# Designing an antibody Fv against a Sphingobacteriaceae DUF3606 domain-containing protein

Target sequence: MNNAMLLTKKDQELISMSAEEEVNFWANKWGVTKETVKSAVKFSGSNSVSQVYTYLVKSKKVHLS

Starting Fv, numbered sequentially along each chain: VH: QVQLVQSGAEVKKPGSSVKVSCKASGGTFSKYPISWVRQAPGQGLEWMGWIIPGIDLSNYAQKFQGRVIITADESSNTAYMELNSLKSEDTAVYYCAKSNTDYDVDYDDDDYDPDLIWGQGTMVTVSS VL: DIVLTQTPLSLPVSLGDQASISCRSSQSVLDSDGFTDFHWYLQKPGQSPKLLIYKTSNRESGVPDRFSGSGSGTDFTLKISRVEAEDLGVYFCSQRFGVSRFTFGAGTKLELK

All structures and outcomes here were computed, and none was confirmed by experiment.

## VL phenylalanine 35 to tyrosine and phenylalanine 97 to asparagine

This mutant left predicted affinity about level with the starting design. VL Phe35, in CDR-L1, had packed against target Met17, Lys38, Val41 and Lys42. Tyrosine kept Val41 but shifted toward the target's Gly45–Asn47 loop, which the smaller VL Asn97 in CDR-L3 only grazed. New backbone hydrogen bonds from CDR-L1 may have offset lost packing. The starting sequence remained the working design.

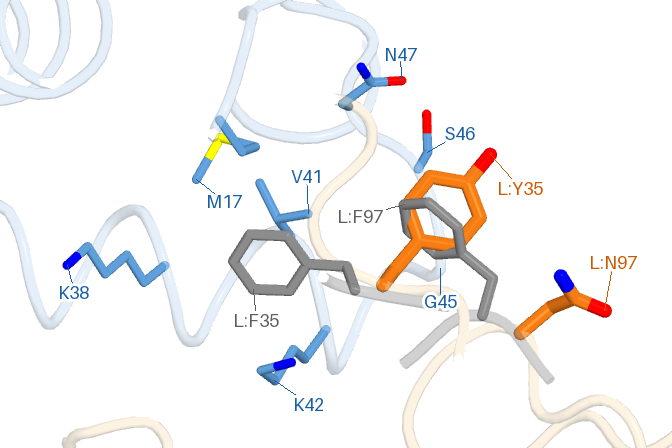
VL Phe35 to Tyr and Phe97 to Asn, with old side chains gray, new ones orange and target residues, including Val41 and Gly45, blue. In every panel, a dashed line is a polar contact in that particular model; the discussion ignores those that don't recur across predictions.

## VL phenylalanine 35 to isoleucine and phenylalanine 97 to glutamine

Again the prediction was essentially unchanged, and neither swap was kept. VL Gln97 gave up the ring's packing on target Val41 and Ser46, while VL Ile35 reached both, suggesting that one position could cover for the other.

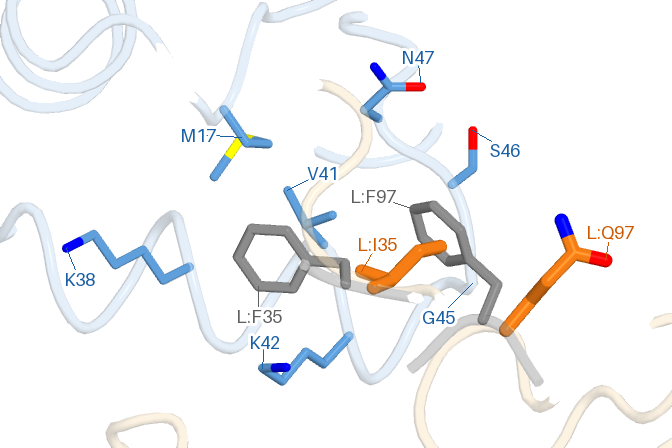
VL Phe35 to Ile and Phe97 to Gln near target Val41, Lys42, Gly45 and Ser46.

## VH isoleucine 55 to arginine

Predicted affinity was far lower, and the swap was dropped. VH Ile55, in CDR-H2, had rested on Tyr55, Lys58 and Ser59 of a target helix. The mutant could not be placed reliably, but a long, positive side chain plausibly suited neither that packing nor the nearby lysine.

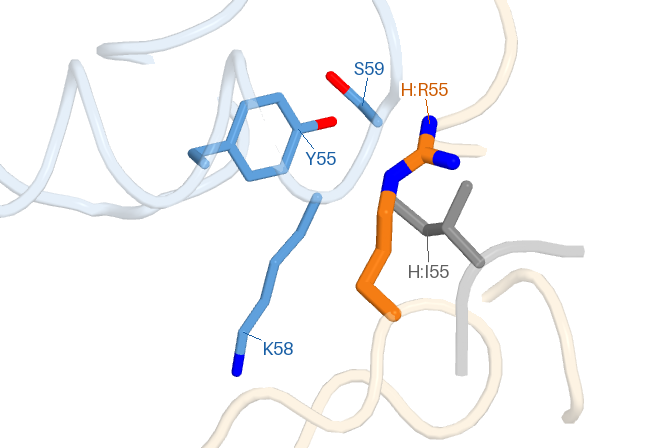
VH Ile55 to Arg beside target Tyr55, Lys58 and Ser59.

## VH isoleucine 52 to tyrosine and VL arginine 101 to histidine

The pair came out behind in the prediction and was discarded. VH Tyr52 kept the isoleucine's packing on target Phe43 and Tyr55 and added a hydrogen bond to the Phe43 backbone. However, VH Pro33 lost contact with Phe43, and VL His101 merely rested on target Gly45, whose backbone the arginine had hydrogen-bonded. Either swap could have been responsible.

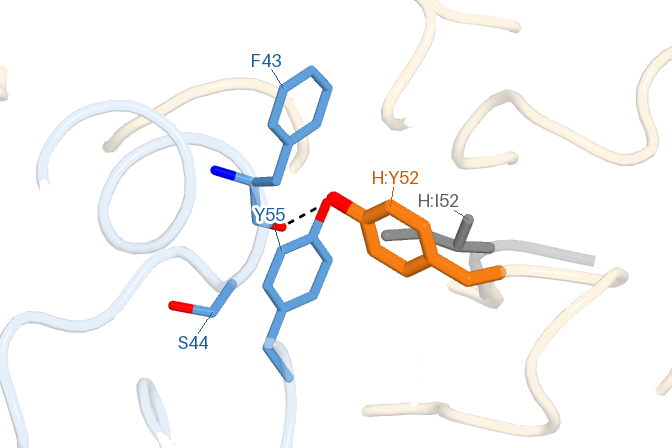
VH Ile52 to Tyr near target Phe43, Ser44 and Tyr55.

## VH aspartate 102 to tryptophan and aspartate 109 to tyrosine

These CDR-H3 swaps gave a poorer predicted binder and were not kept. VH Asp102 had only brushed target Phe43, whereas VH Asp109 had formed a salt bridge with target Lys42. Tyrosine cannot supply that charge, but without a dependable model of the complex the cause stayed uncertain.

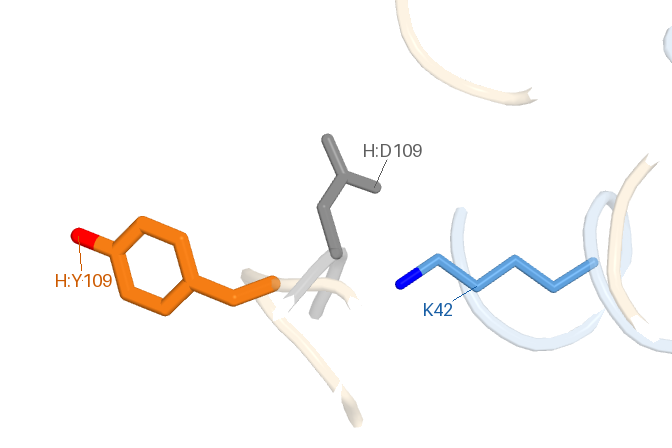
VH Asp109 to Tyr beside target Lys42.

## VH threonine 101 to glutamate

Predicted affinity was higher, and this mutant became the working design. Threonine had packed on target Phe43. Glutamate kept that contact and also formed a salt bridge with target Lys42. Its carbon stem and charged tip apparently suited an aromatic ring next to a lysine. VH Asp104 also paired with target Lys61, though a few other contacts disappeared.

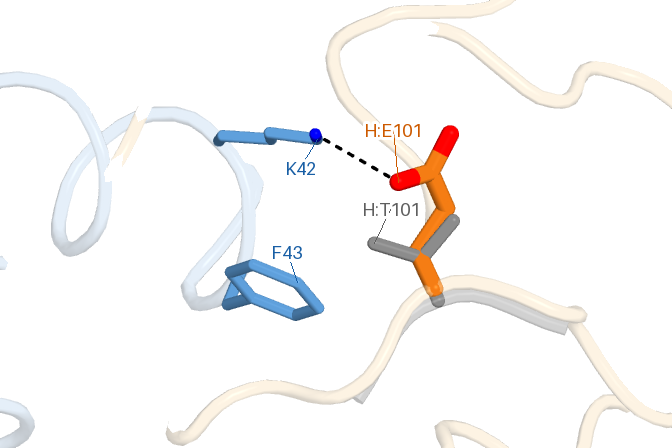
VH Thr101 to Glu with target Lys42 and Phe43.

## VH proline 33 to valine and tyrosine 103 to isoleucine

The combination was computed to be favorable, and both swaps were carried forward. VH Val33, in CDR-H1, touched target Phe43 less than proline had. VH Ile103 kept Phe43 but surrendered the tyrosine's contacts with target Tyr55 and Ser59. The benefit may have been indirect: VH Ile52 regained target Tyr55, VL Phe97 reached target Asn47, and VL Ser100 hydrogen-bonded to the target's Gly45 backbone.

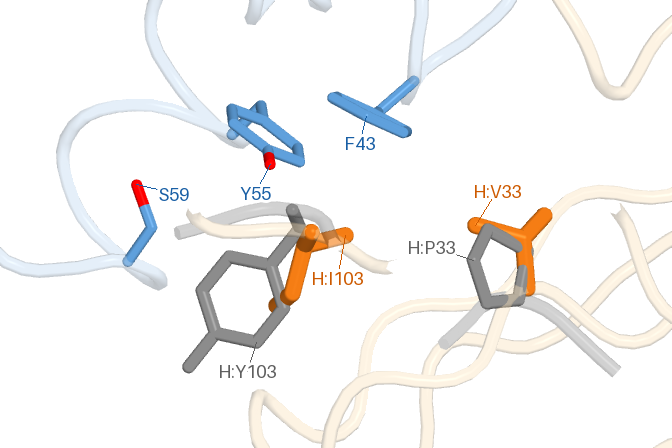
VH Tyr103 to Ile and Pro33 to Val near target Phe43, Tyr55 and Ser59.

## VH aspartate 109 to arginine and VL serine 100 to glycine

This mutant fell far behind in the prediction and was set aside. VL Ser100 had hydrogen-bonded to the backbone of target Phe43 and Gly45, and glycine, with no hydroxyl, lost both bonds. VH Asp109 no longer had a stable target contact, nor did arginine make one, though the charge reversal may have mattered near target Lys42. VH Glu101 also lost its packing on target Phe43.

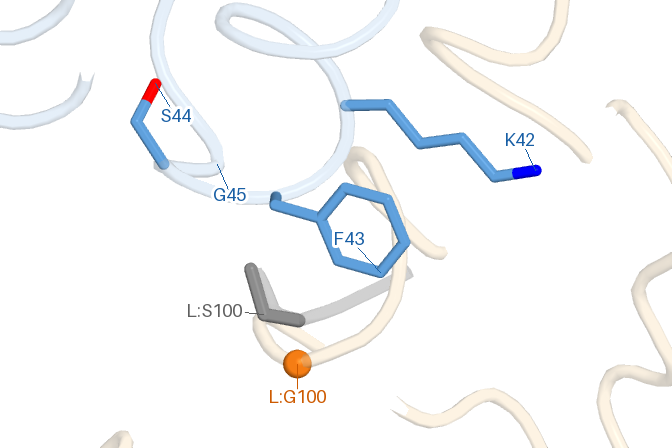
VL Ser100 to Gly beside target Lys42, Phe43, Ser44 and Gly45.

## VH aspartate 102 to phenylalanine and VL phenylalanine 35 to tryptophan

Together these were computed to be strongly unfavorable, so the working design stood. No reliable binding geometry emerged. Tryptophan may have crowded the site between target Met17 and Lys42 that VL Phe35 had filled. Alternatively, CDR-H3 may have tolerated a ring poorly at VH 102, as both mutants carrying one lacked a clear placement.

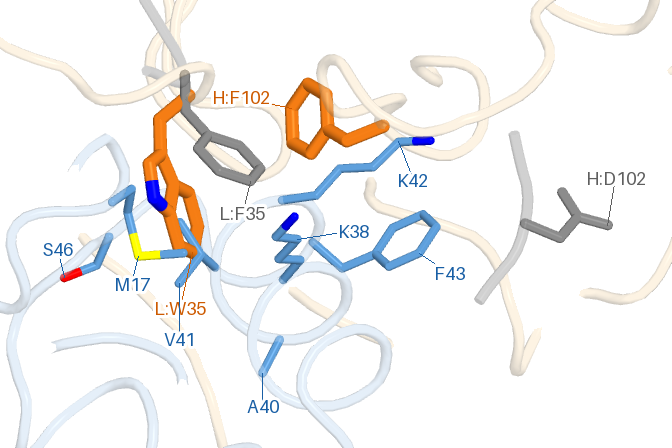
VL Phe35 to Trp and VH Asp102 to Phe, overlaid on the earlier pose, near target Met17, Lys38, Val41, Lys42 and Phe43.

## VH tyrosine 112 to leucine

The result was a much poorer predicted binder, which was discarded. VH Tyr112 had scarcely touched target Lys42, and leucine packed against it. Yet VH Glu101 lost its salt bridge to that lysine, and VH Tyr107 lost its packing on target Glu35 and Lys38. The tyrosine probably helped hold CDR-H3 in shape.

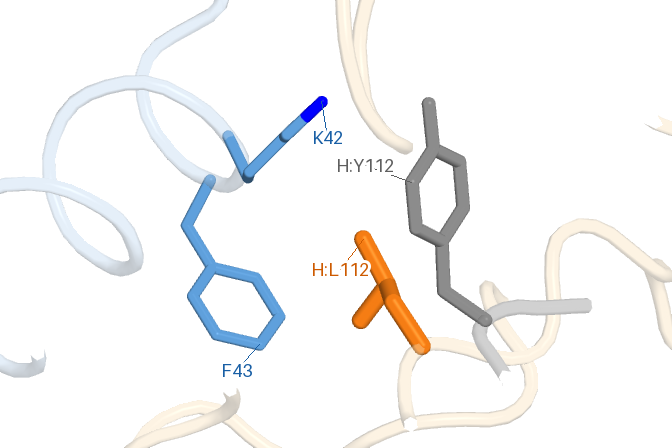
VH Tyr112 to Leu near target Lys42 and Phe43.

## VL valine 99 to aspartate

Predicted affinity was lower, so valine stayed. Aspartate preserved the backbone hydrogen bond and packing with target Lys42 and added a salt bridge, but lost contact with target Phe43. The new charge pair apparently did not repay the loss of nonpolar cover on the ring.

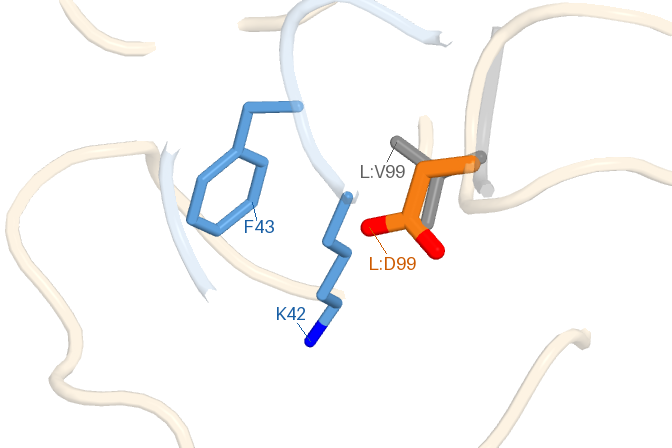
VL Val99 to Asp with target Lys42 and Phe43.

## VL phenylalanine 35 to glutamine

This swap was computed to be unfavorable and was dropped. Glutamine made no lasting target contact, where the ring had spanned target Met17, Lys38, Val41 and Lys42. That surface, including the lysines' carbon stems, seemed to need a nonpolar partner.

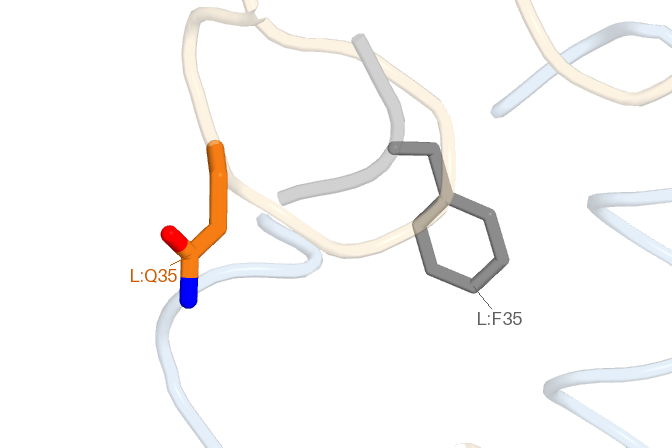
VL Phe35 to Gln, with the old binder overlaid on the new pose and no target residue close enough to draw.

## VL leucine 30 to aspartate and aspartate 37 to glutamate

The mutant came out ahead in the prediction and became the working design. Neither original residue had held a stable target contact. Afterward, VL Asp30 just grazed target Ser18, VL Glu37 still made none, and VL Arg101 gained packing on target Gly45. These small changes did not clearly explain the gain.

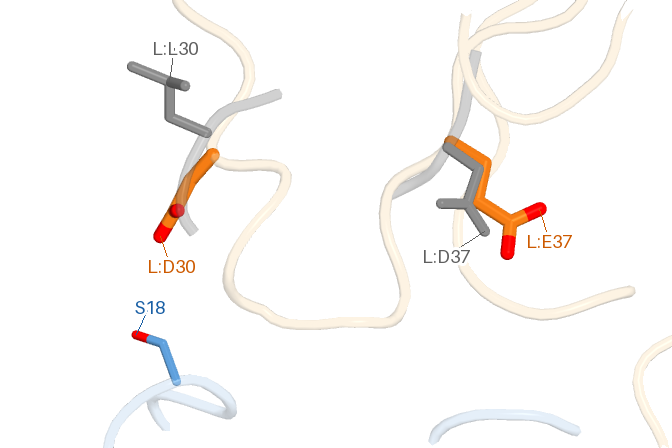
VL Leu30 to Asp and Asp37 to Glu, with target Ser18.

## VH serine 99 to asparagine and tyrosine 112 to aspartate

Predicted affinity was lower, and both swaps were dropped. Neither original residue had consistently touched the target, and only VH Asn99 came to brush target Phe43. VL Arg101 lost its packing on target Gly45. The result fitted a supporting role for VH Tyr112, without isolating it.

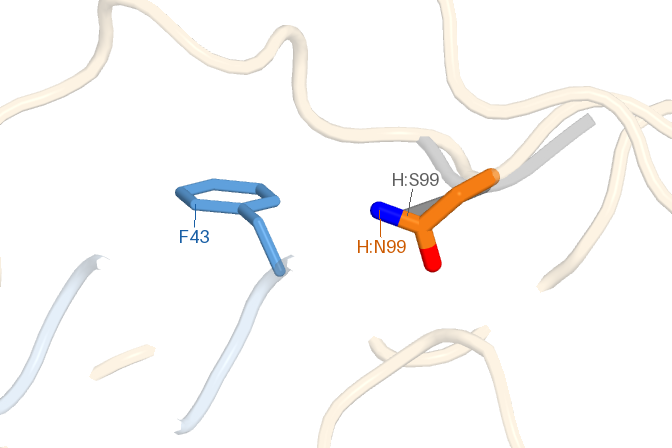
VH Ser99 to Asn near target Phe43.

## VH isoleucine 103 to glutamine and VL phenylalanine 97 to serine

This pair made a poorer predicted binder and was not kept. VH Gln103 retained packing on target Phe43 and added a hydrogen bond to target Tyr55. VL Ser97 abandoned target Val41, Ser46 and Asn47, while VH Glu101 lost Phe43. Reduced packing was a plausible cause, although earlier paired swaps had removed VL Phe97 without a net predicted cost.

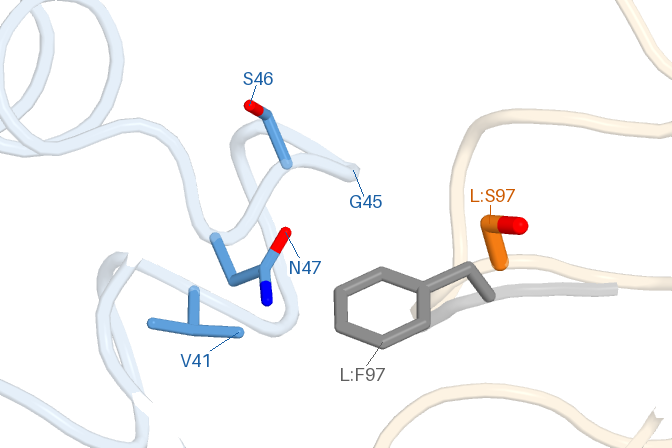
VL Phe97 to Ser beside target Val41, Gly45, Ser46 and Asn47.

## The final design

The best design combined VH Val33, Glu101 and Ile103 with VL Asp30 and Glu37. Its interface was modelled confidently, and its predicted affinity was far higher than the starting design's.

Final sequence: VH: QVQLVQSGAEVKKPGSSVKVSCKASGGTFSKYVISWVRQAPGQGLEWMGWIIPGIDLSNYAQKFQGRVIITADESSNTAYMELNSLKSEDTAVYYCAKSNEDIDVDYDDDDYDPDLIWGQGTMVTVSS VL: DIVLTQTPLSLPVSLGDQASISCRSSQSVDDSDGFTEFHWYLQKPGQSPKLLIYKTSNRESGVPDRFSGSGSGTDFTLKISRVEAEDLGVYFCSQRFGVSRFTFGAGTKLELK

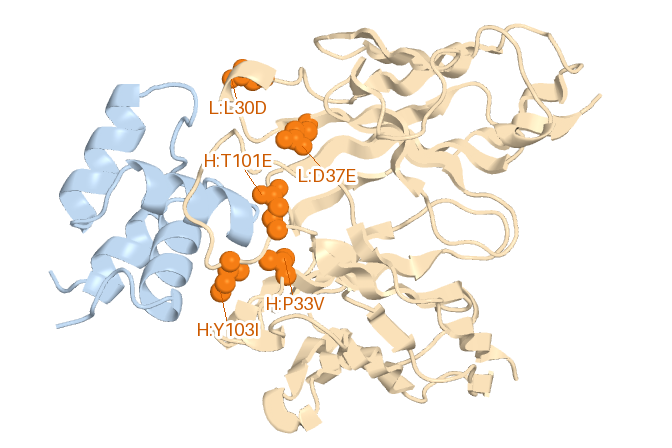
The final complex, with the target pale blue, the binder pale orange and the changed side chains as orange spheres.

## What the predictions favor

The interface centered on target Lys42 and Phe43. The predictions favored glutamate at VH 101, which engaged both, and nonpolar packing around Phe43 from VH Ile52, VH Ile103 and VL Val99. On either side, they favored a hydrophobic residue at VL 35 against target Val41 and isoleucine at VH 55 against target Tyr55 and Lys58. VL Ser100 and Arg101 supplied hydrogen bonds to the target backbone at Gly45, while VH Tyr107 lay along the target helix, apparently supported by VH Tyr112.

The predictions argued against arginine at VH 55, glutamine at VL 35, aspartate at VL 99 and replacing VH Tyr112. Less certainly, since only paired swaps tested them, they disfavored rings at VH 102 and glycine at VL 100. New polar contacts tended to accompany lower predicted affinity when packing on target Phe43 was lost along the way.